A tyrosine on a helix, set just after a glycine-rich loop, is the landmark of this site on the target, a Pseudomonadota protein containing an ABC-type transport auxiliary lipoprotein component domain. The binder is a nanobody. All structures and binding effects described here come from computation rather than experiment.

Target sequence: MRLFPIAAALSLAACGTVQSTQYFVLPDSRYIRPATQGGETAVEVRLAEPLKRGGLVYQTDPYRLNTAQNHVWADTLDDMLEAALSNAFNRLDSTRIFVPASRSGSTEKWTVYIDAFQGSYTGKTLISGYAVLPDGTNRPFHIETEQQGDGYAAMTAALEQGLKQAAQQMVE

Starting nanobody: QLQLVESGGGLVQAGGSLRLSCTASGSKYPPGWFRQGPGKEREFVAYISSKGGLTYYADSVKGRFTISRDNAKNTLYLQMNSLKSEDTAVYYCAARYPEGGPIAVWGKGTRVTVSS

Co-folded model of the target and the binder:
């Protein structure tokens, strides 16, 4: 049965040149489990509300945030950050295996609260928040990274670089 | 495509003044000024809103620098007064995506040297 919507596809083509949504990824957001042996530590990411809307976030002045309507994360940002942080933690700490919380049954868990993950009118990006470890220890991070080039791609590159620094601060 | 051309840089004695200009070609216009001093990262200097009603300055230049715009000429200005040796830098204008998005284009820069 081929109710495959050829008519719907033709309808989209008939709309002319569509200004398509651009989708952004963090390059290190595909989880790679290390080959080492060890106990699992789950990584759970919790986002502040502006970060849950899908669009890239940019501070336009001291008081206002903009969420981009046509420049969005390719996956939910918390899922990408769980994978990216798990990968980064595994490079920094070989005594355990960090795993995105959705893929781990471990009761040992790091909860990472992300309060800001955004560009700014100052030409910097900001990543801020804190991790809560199983023993209740809080490990804050506040990373500003200079945007070195143009547009949303350069903003994303600065965010990626800042995320690596945030992971270092969380692991110590 | 959008192009930004800065002008007005040069050599000036401490205490002196310069006026920088940035002319944009195309539909977008520059939102502000940045600078990069010797051995330093590029830093924010001044911002002006599209209608000109809101301005913001880095603390290091408040009271000495004034940003302005002429929308009819699609030109951004930076009036720099009471210049200090630490103001020596390459000055850049920058244009943003509409709606205050990230910086879309940087100018080539104009050099300002403040001699003692």
């Amino acid at each position: 049965m081929r109710l495959f919507p050829i008519a719907a596809a033709l309808s989209l083509a008939a709309c002319g040149t569509v200004q398509s949504t651009q989708y952004f990824v963090l390059p290190d957001s595909r989880y790679i489990r290390p080959a080492t042996q060890g106990g699992e530590t789950a990584v759970e990411v919790r986002l502040a509300e502006p970060l849950k809307r899908g669009g890239l976030v940019y501070q336009t002045d001291p008081y206002r945030l903009n969420t981009a309507q046509n420049h969005v994360w390719a996956d939910t940002l918390d899922d990408m950050l769980e994978a990216a942080l798990s990968n980064a933690f595994n490079r920094l700490d070989s005594t355990r295996i960090f795993v995105p919380a959705s893929r781990s049954g471990s009761t040992e868990k790091w909860t990472v609260y992300i309060d800001a993950f955004q560009g700014s009118y100052t030409g910097k990006t900001l990543i801020s928040g804190y991790a809560v470890l199983p023993d209740g220890t809080n490990r804050p991070f506040h990373i500003e990274t200079e945007q070195q080039g143009d547009g949303y791609a350069a903003m994303t590159a600065a965010l990626e670089q800042g995320l690596k620094q945030a992971a270092q601060q969380m692991v110590e | 495509q959008l192009q930004l051309v800065e002008s007005g840089g040069g050599l000036v004695q401490a205490g002196g003044s310069l006026r920088l200009s940035c002319t944009a070609s195309g539909s977008k216009y520059p939102p502000g000024w940045f600078r990069q001093g010797p051995g330093k990262e590029r830093e924010f200097v001044a911002y002006i809103s599209s209608k000109g009603g809101l301005t913001y300055y880095a603390d290091s230049v408040k009271g000495r620098f004034t940003i302005s715009r002429d929308n009819a000429k699609n030109t951004l200005y930076l009036q720099m007064n009471s210049l200090k040796s630490e103001d020596t830098a390459v000055y850049y204008c920058a244009a943003r995506y509409p709606e205050g998005g990230p910086i879309a284009v940087w100018g080539k820069g104009t050099r300002v040297t403040v001699s003692s």

Residues are numbered sequentially along each chain, not by an antibody scheme. That tyrosine is the target's Y152, and the nanobody meets it with Y97 and P102 of its CDR3 loop. Framework residues F34 and F44 cover the target's Y121 to G123. Each mutant is built on the template, the best design so far, and compared with it.

The first mutant combines G101->I and V105->E in CDR3, where G101 grazes target Y58 and Y152 and V105 grazes target D150. It is predicted to bind more weakly. No reliable pose emerges; crowding at 101 or repulsion from target D150 could be responsible, but the two cannot be separated.

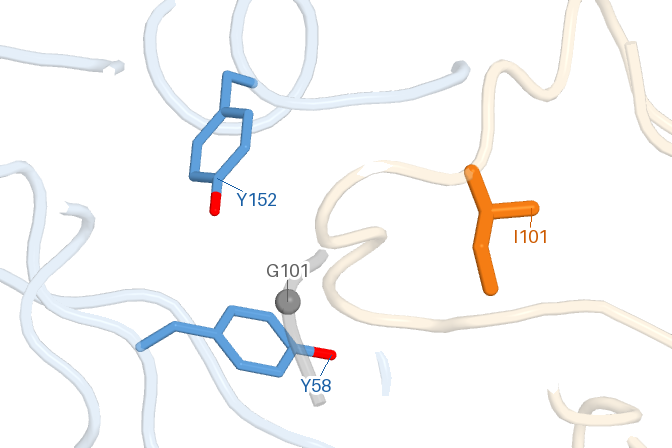
G101->I laid onto the earlier pose near target Y58 and Y152, with the old side chain gray, the new one orange and target residues blue. Dashes in these pictures mark polar contacts in a single prediction; the discussion ignores those that don't recur across predictions.

G100->A adds a methyl group to a binder glycine that lightly touches target Y58 and T60. The mutation is predicted to impair binding. The nanobody's placement becomes uncertain, perhaps because this turn needs backbone angles that glycine reaches most easily.

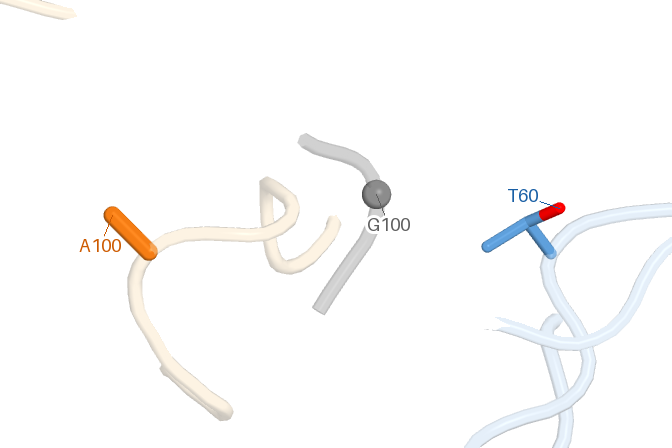
G100->A overlaid on the earlier pose, beside target T60.

Next, G100->A is paired with P102->A, replacing a proline that rests against target Y58, G151, Y152 and M155. This mutant scores below the template. It has no dependable pose, and although losing proline's stiffness and packing could hurt, G100->A is already unfavorable alone.

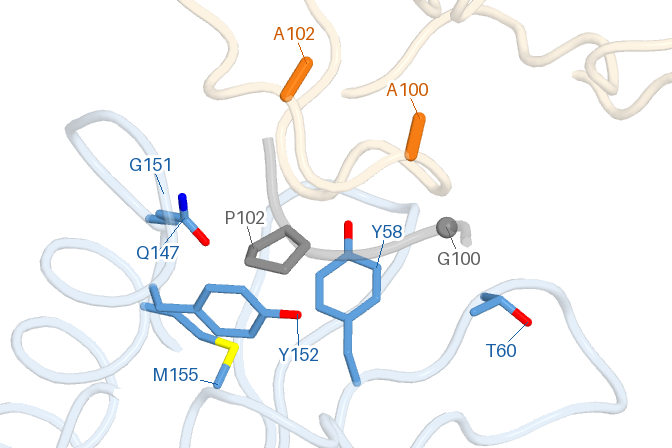
P102->A and G100->A on the earlier pose, with target Y58, G151, Y152 and M155.

Y47->S shrinks a framework tyrosine that only brushes target T60. Weaker binding is predicted. The complex cannot be modelled with confidence, and so faint a contact explains little; the ring may instead support the nanobody's own binding face.

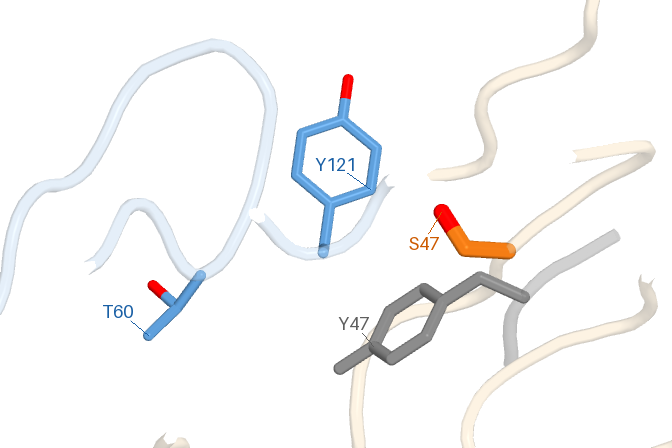
Y47->S near target T60 and Y121.

At the base of CDR3, R96->Y replaces an arginine that just reaches target Y58 and T60. The mutant is predicted to bind more tightly and becomes the template. Y96 lies against target Y121 and hydrogen bonds to its backbone, while the backbone of binder R42 gains a hydrogen bond to target E146. Tyrosine probably suits this target loop because it offers both a flat packing surface and a polar tip.

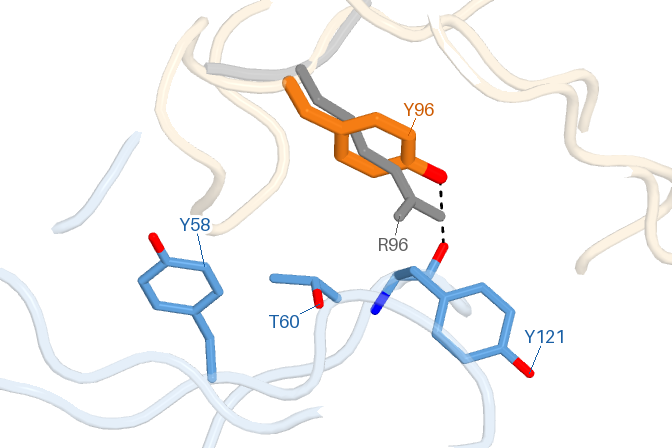
R96->Y with target Y58, T60 and Y121.

Y56->L, just past CDR2, exchanges a ring that sits on target D61 and P62 for an aliphatic side chain. It is predicted to improve binding and is carried forward. L56 keeps both contacts and also reaches target Y121, suggesting that a compact hydrophobic group fits better between these residues.

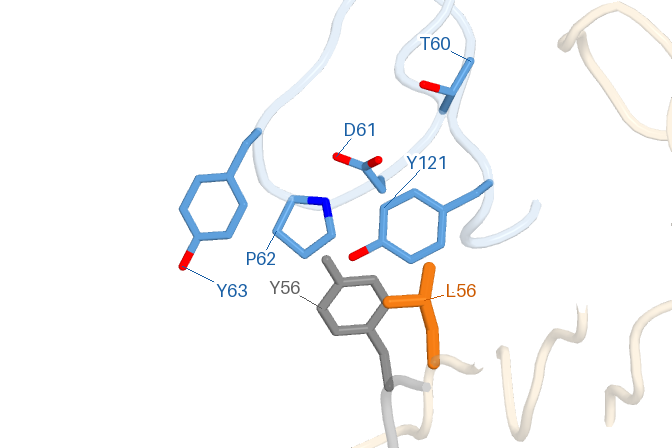
Y56->L among target T60, D61, P62, Y63 and Y121.

K28->N removes a positive charge from CDR1, at a position with no lasting target contact. The mutation is predicted to be harmless but no help, so the template keeps K28. Asparagine makes no steady contact either, which probably explains the indifference.

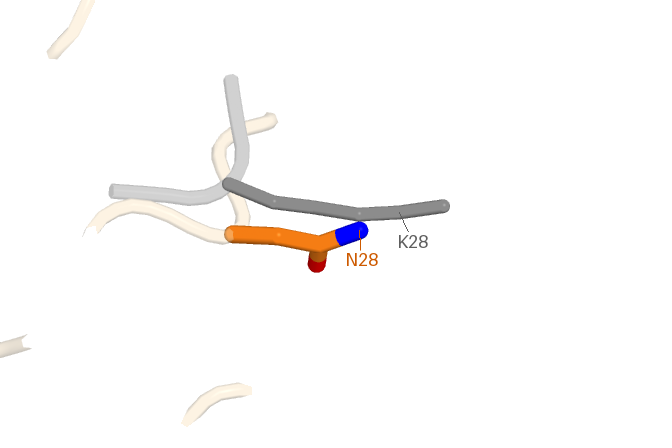
K28->N, with no target residue close enough to draw.

I103->P alters a CDR3 residue whose backbone hydrogen bonds to target Q147 and to the backbone of target G151. This mutant is predicted to bind far more weakly. The G151 bond survives, but the Q147 bond goes. Binder R42 also loses a hydrogen bond to target Q148 and binder W106 its packing on target G149, though binder P102 gains contact with target G151. Proline's lack of a backbone NH may contribute, as may the loss of isoleucine's shape.

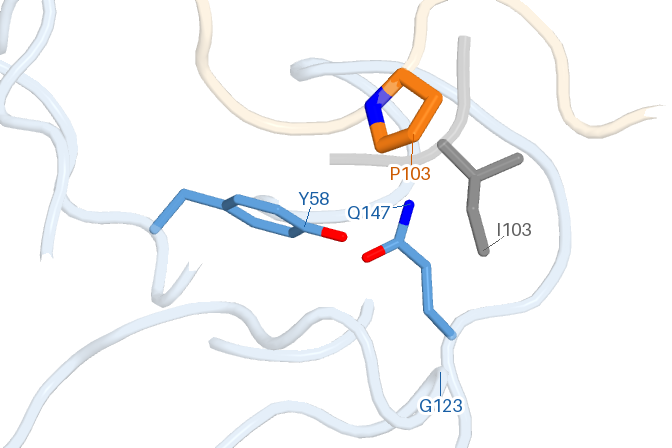
I103->P with target Y58, G123 and Q147.

P102->V and V105->N come together, at a proline nestled against target Y58, Y152 and M155 and a valine skimming target D150. The pair scores far below the template. No trustworthy pose results. Loss of the well-packed proline is the likelier cause, but neither mutation is tested alone.

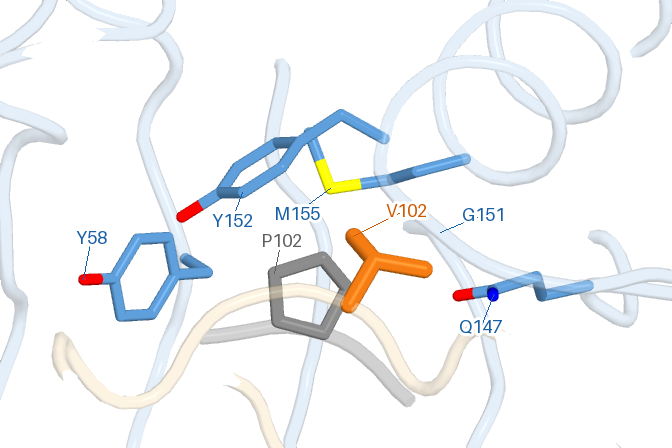
P102->V laid onto the earlier pose, near target Y58, Y152 and M155.

I103->L swaps isoleucine for its isomer where the binder backbone bonds to target Q147 and G151. The change is predicted to be very harmful, and it leaves the pose unresolved. Since leucine retains the backbone NH, isoleucine's branching close to the backbone may be what holds this segment in shape.

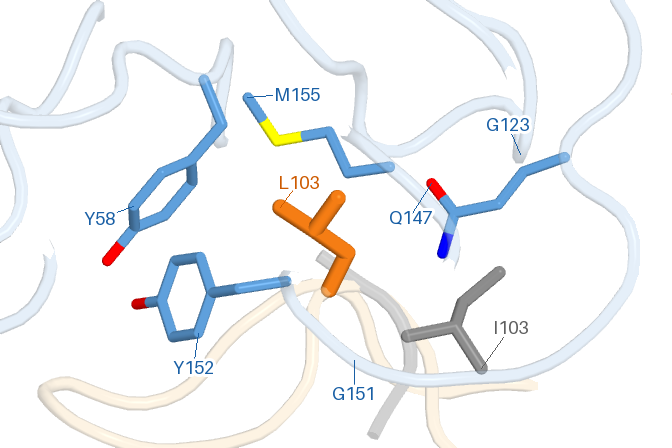
I103->L with target Y58, G123, Q147, G151, Y152 and M155.

L56->E and I103->K put charges at two hydrophobic binder positions, one contacting target D61, P62 and Y121, the other bonded through its backbone to target Q147 and G151. Together they are predicted to impair binding severely. With no reliable pose, the blame is uncertain: glutamate may repel target D61, and lysine lacks isoleucine's branching.

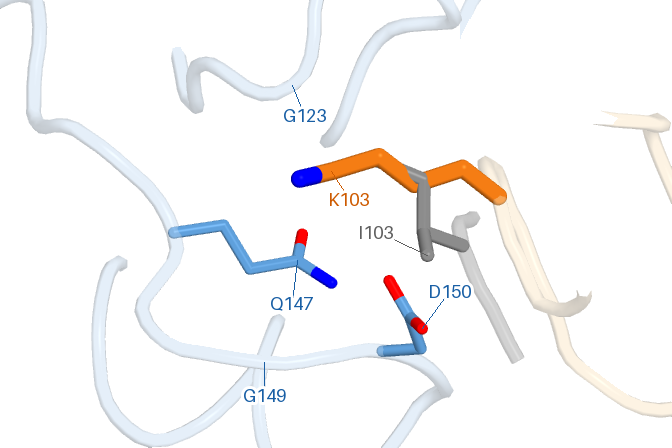
I103->K near target G123, Q147, G149 and D150.

Another mutant joins P31->M with L54->S. Binder P31 has no steady target contact, and L54 only grazes target D61. It scores above the template, so both mutations are kept. Neither new residue touches the target consistently, and the contacts reveal neither the reason nor which mutation matters.

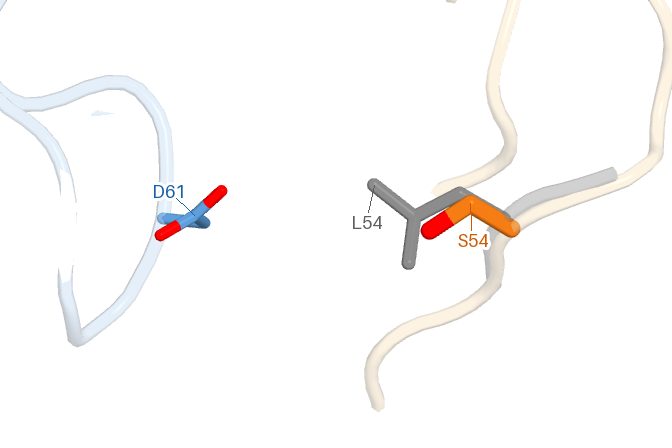
L54->S beside target D61.

K51->D reverses a charge in CDR2, where the lysine makes no persistent contact with the target. It is predicted to be helpful and joins the template. Aspartate makes none either, so the contacts leave this unexplained; longer-range electrostatics or loop shape might be involved.

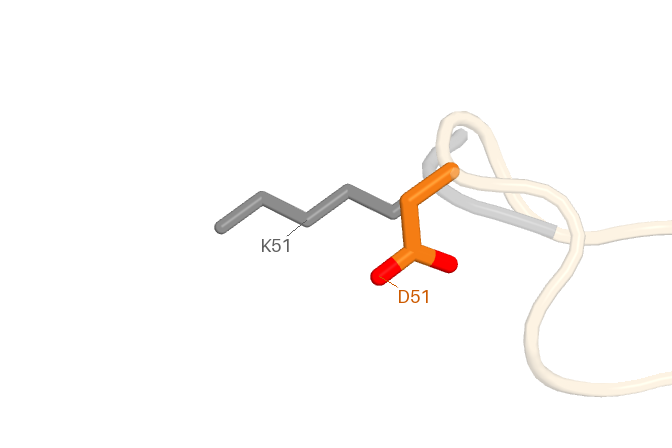
K51->D, with no target residue within drawing range.

G101->L adds a side chain to a CDR3 glycine whose backbone now hydrogen bonds to target Y58. Much weaker binding is predicted. Yet L101 keeps that bond and presses against target Y58, N66, A68 and Y152. The added contacts do not account for the result, and the bulk may strain a turn suited to glycine.

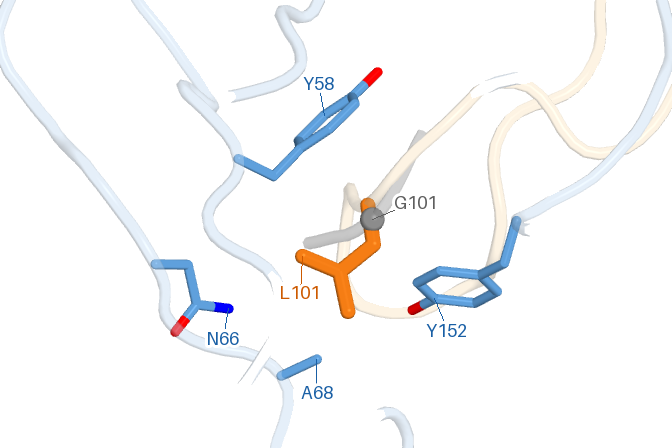
G101->L with target Y58, N66, A68 and Y152.

G100->E changes the neighboring glycine, whose backbone bonds to target N66 in this template. The mutant scores far below the template and has no well-defined pose. As with alanine, the turn may resist a side chain, and the charge could add to the cost.

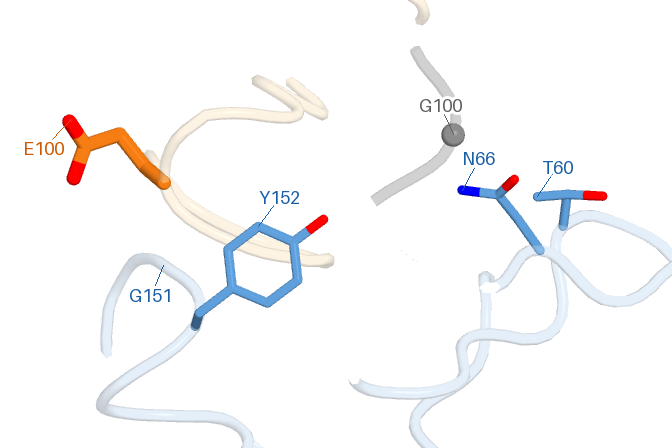
G100->E overlaid on the earlier pose, with target T60, N66, G151 and Y152.

Y97->H and G100->W replace the binder tyrosine lying on target G151 and Y152 and the glycine bonded to target N66. The combination is predicted to be harmful. The loop shifts: H97 merely brushes target Y58, while the backbones of binder W100 and P98 bond to target Y152. Binder E99 trades target N66 for N70, and binder E41 meets target E146, but binder G101 and L56 let go of target Y58 and D61, respectively. The new arrangement apparently fails to repay those losses, though neither mutation can be singled out.

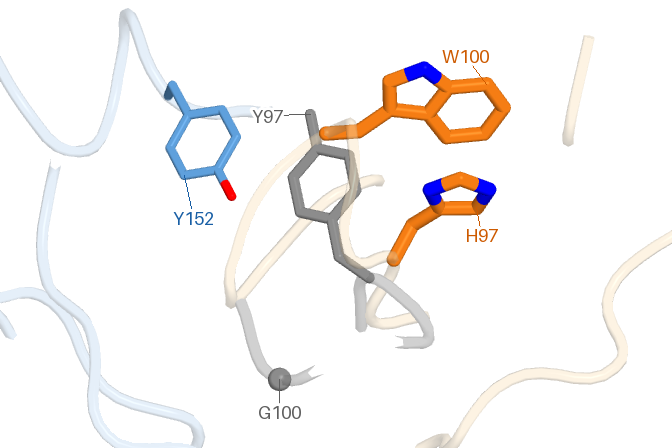
G100->W and Y97->H near target Y152, with the old binder laid onto the new pose.

L56->I moves the branch in the binder side chain touching target D61, P62 and Y121. Predicted binding is about the same, and leucine stays. I56 keeps target D61 and Y121 while dropping P62, which suggests that either aliphatic shape serves here.

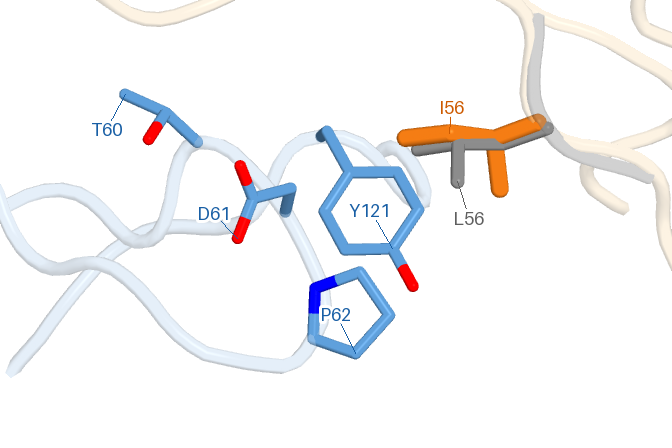
L56->I among target T60, D61, P62 and Y121.

A104->S adds a hydroxyl to a CDR3 alanine in faint contact with target D150 and G151. This mutant is predicted to bind more weakly. Serine touches the same residues just as lightly, but binder F34, L56 and Y97 lose their packing on target G123, D61 and G151, respectively. Binder E41 gains target E146, and binder P102 gains target G119 and S120. The hydroxyl may nudge the whole nanobody into a poorer fit.

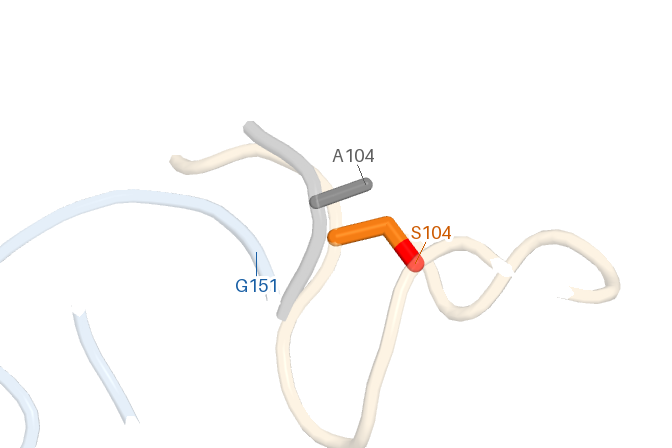
A104->S beside target G151.

The best design overall carries P31->M, K51->D, L54->S, Y56->L and R96->Y. It is predicted to bind far more tightly than the start, and its interface is modelled with confidence.

Final nanobody: QLQLVESGGGLVQAGGSLRLSCTASGSKYPMGWFRQGPGKEREFVAYISSDGGSTLYADSVKGRFTISRDNAKNTLYLQMNSLKSEDTAVYYCAAYYPEGGPIAVWGKGTRVTVSS

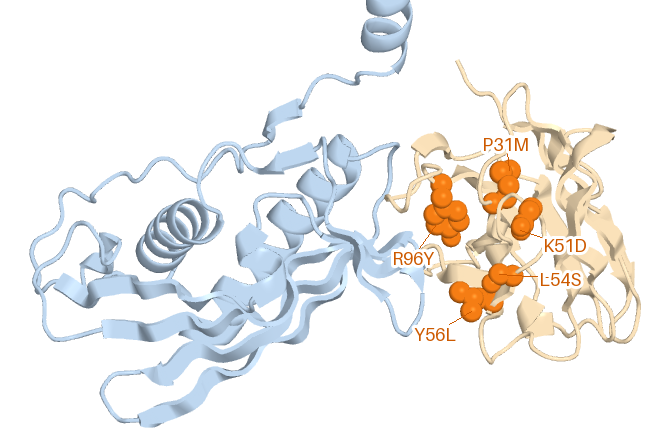
The final complex, with the target pale blue, the binder pale orange and side chains that differ from the start as orange spheres.

Against this target, the predictions favor a precisely shaped CDR3 that hydrogen bonds largely through its backbone. That means glycines at binder positions 100 and 101, facing target N66 and Y58, and isoleucine at 103, bonded to target Q147 and G151. Alanine is preferred to serine at 104. Binder Y97 and P102 cover target Y152 and look worth keeping, although neither is mutated alone.

Around target Y121, the predictions favor tyrosine at binder position 96 and leucine or isoleucine at 56, with binder Y47 retained. Binder F34 and F44 complete that patch, while binder W106 holds target G149 and D150, and binder E41 and R42 form salt bridges with target K124 and E146, respectively. Away from the contacts, binder D51 and the M31 and S54 pair are favored for reasons that remain unclear. The changes to avoid are side chains on the two glycines and replacements of binder I103, even by leucine. Extra contacts alone are no assurance of tighter predicted binding.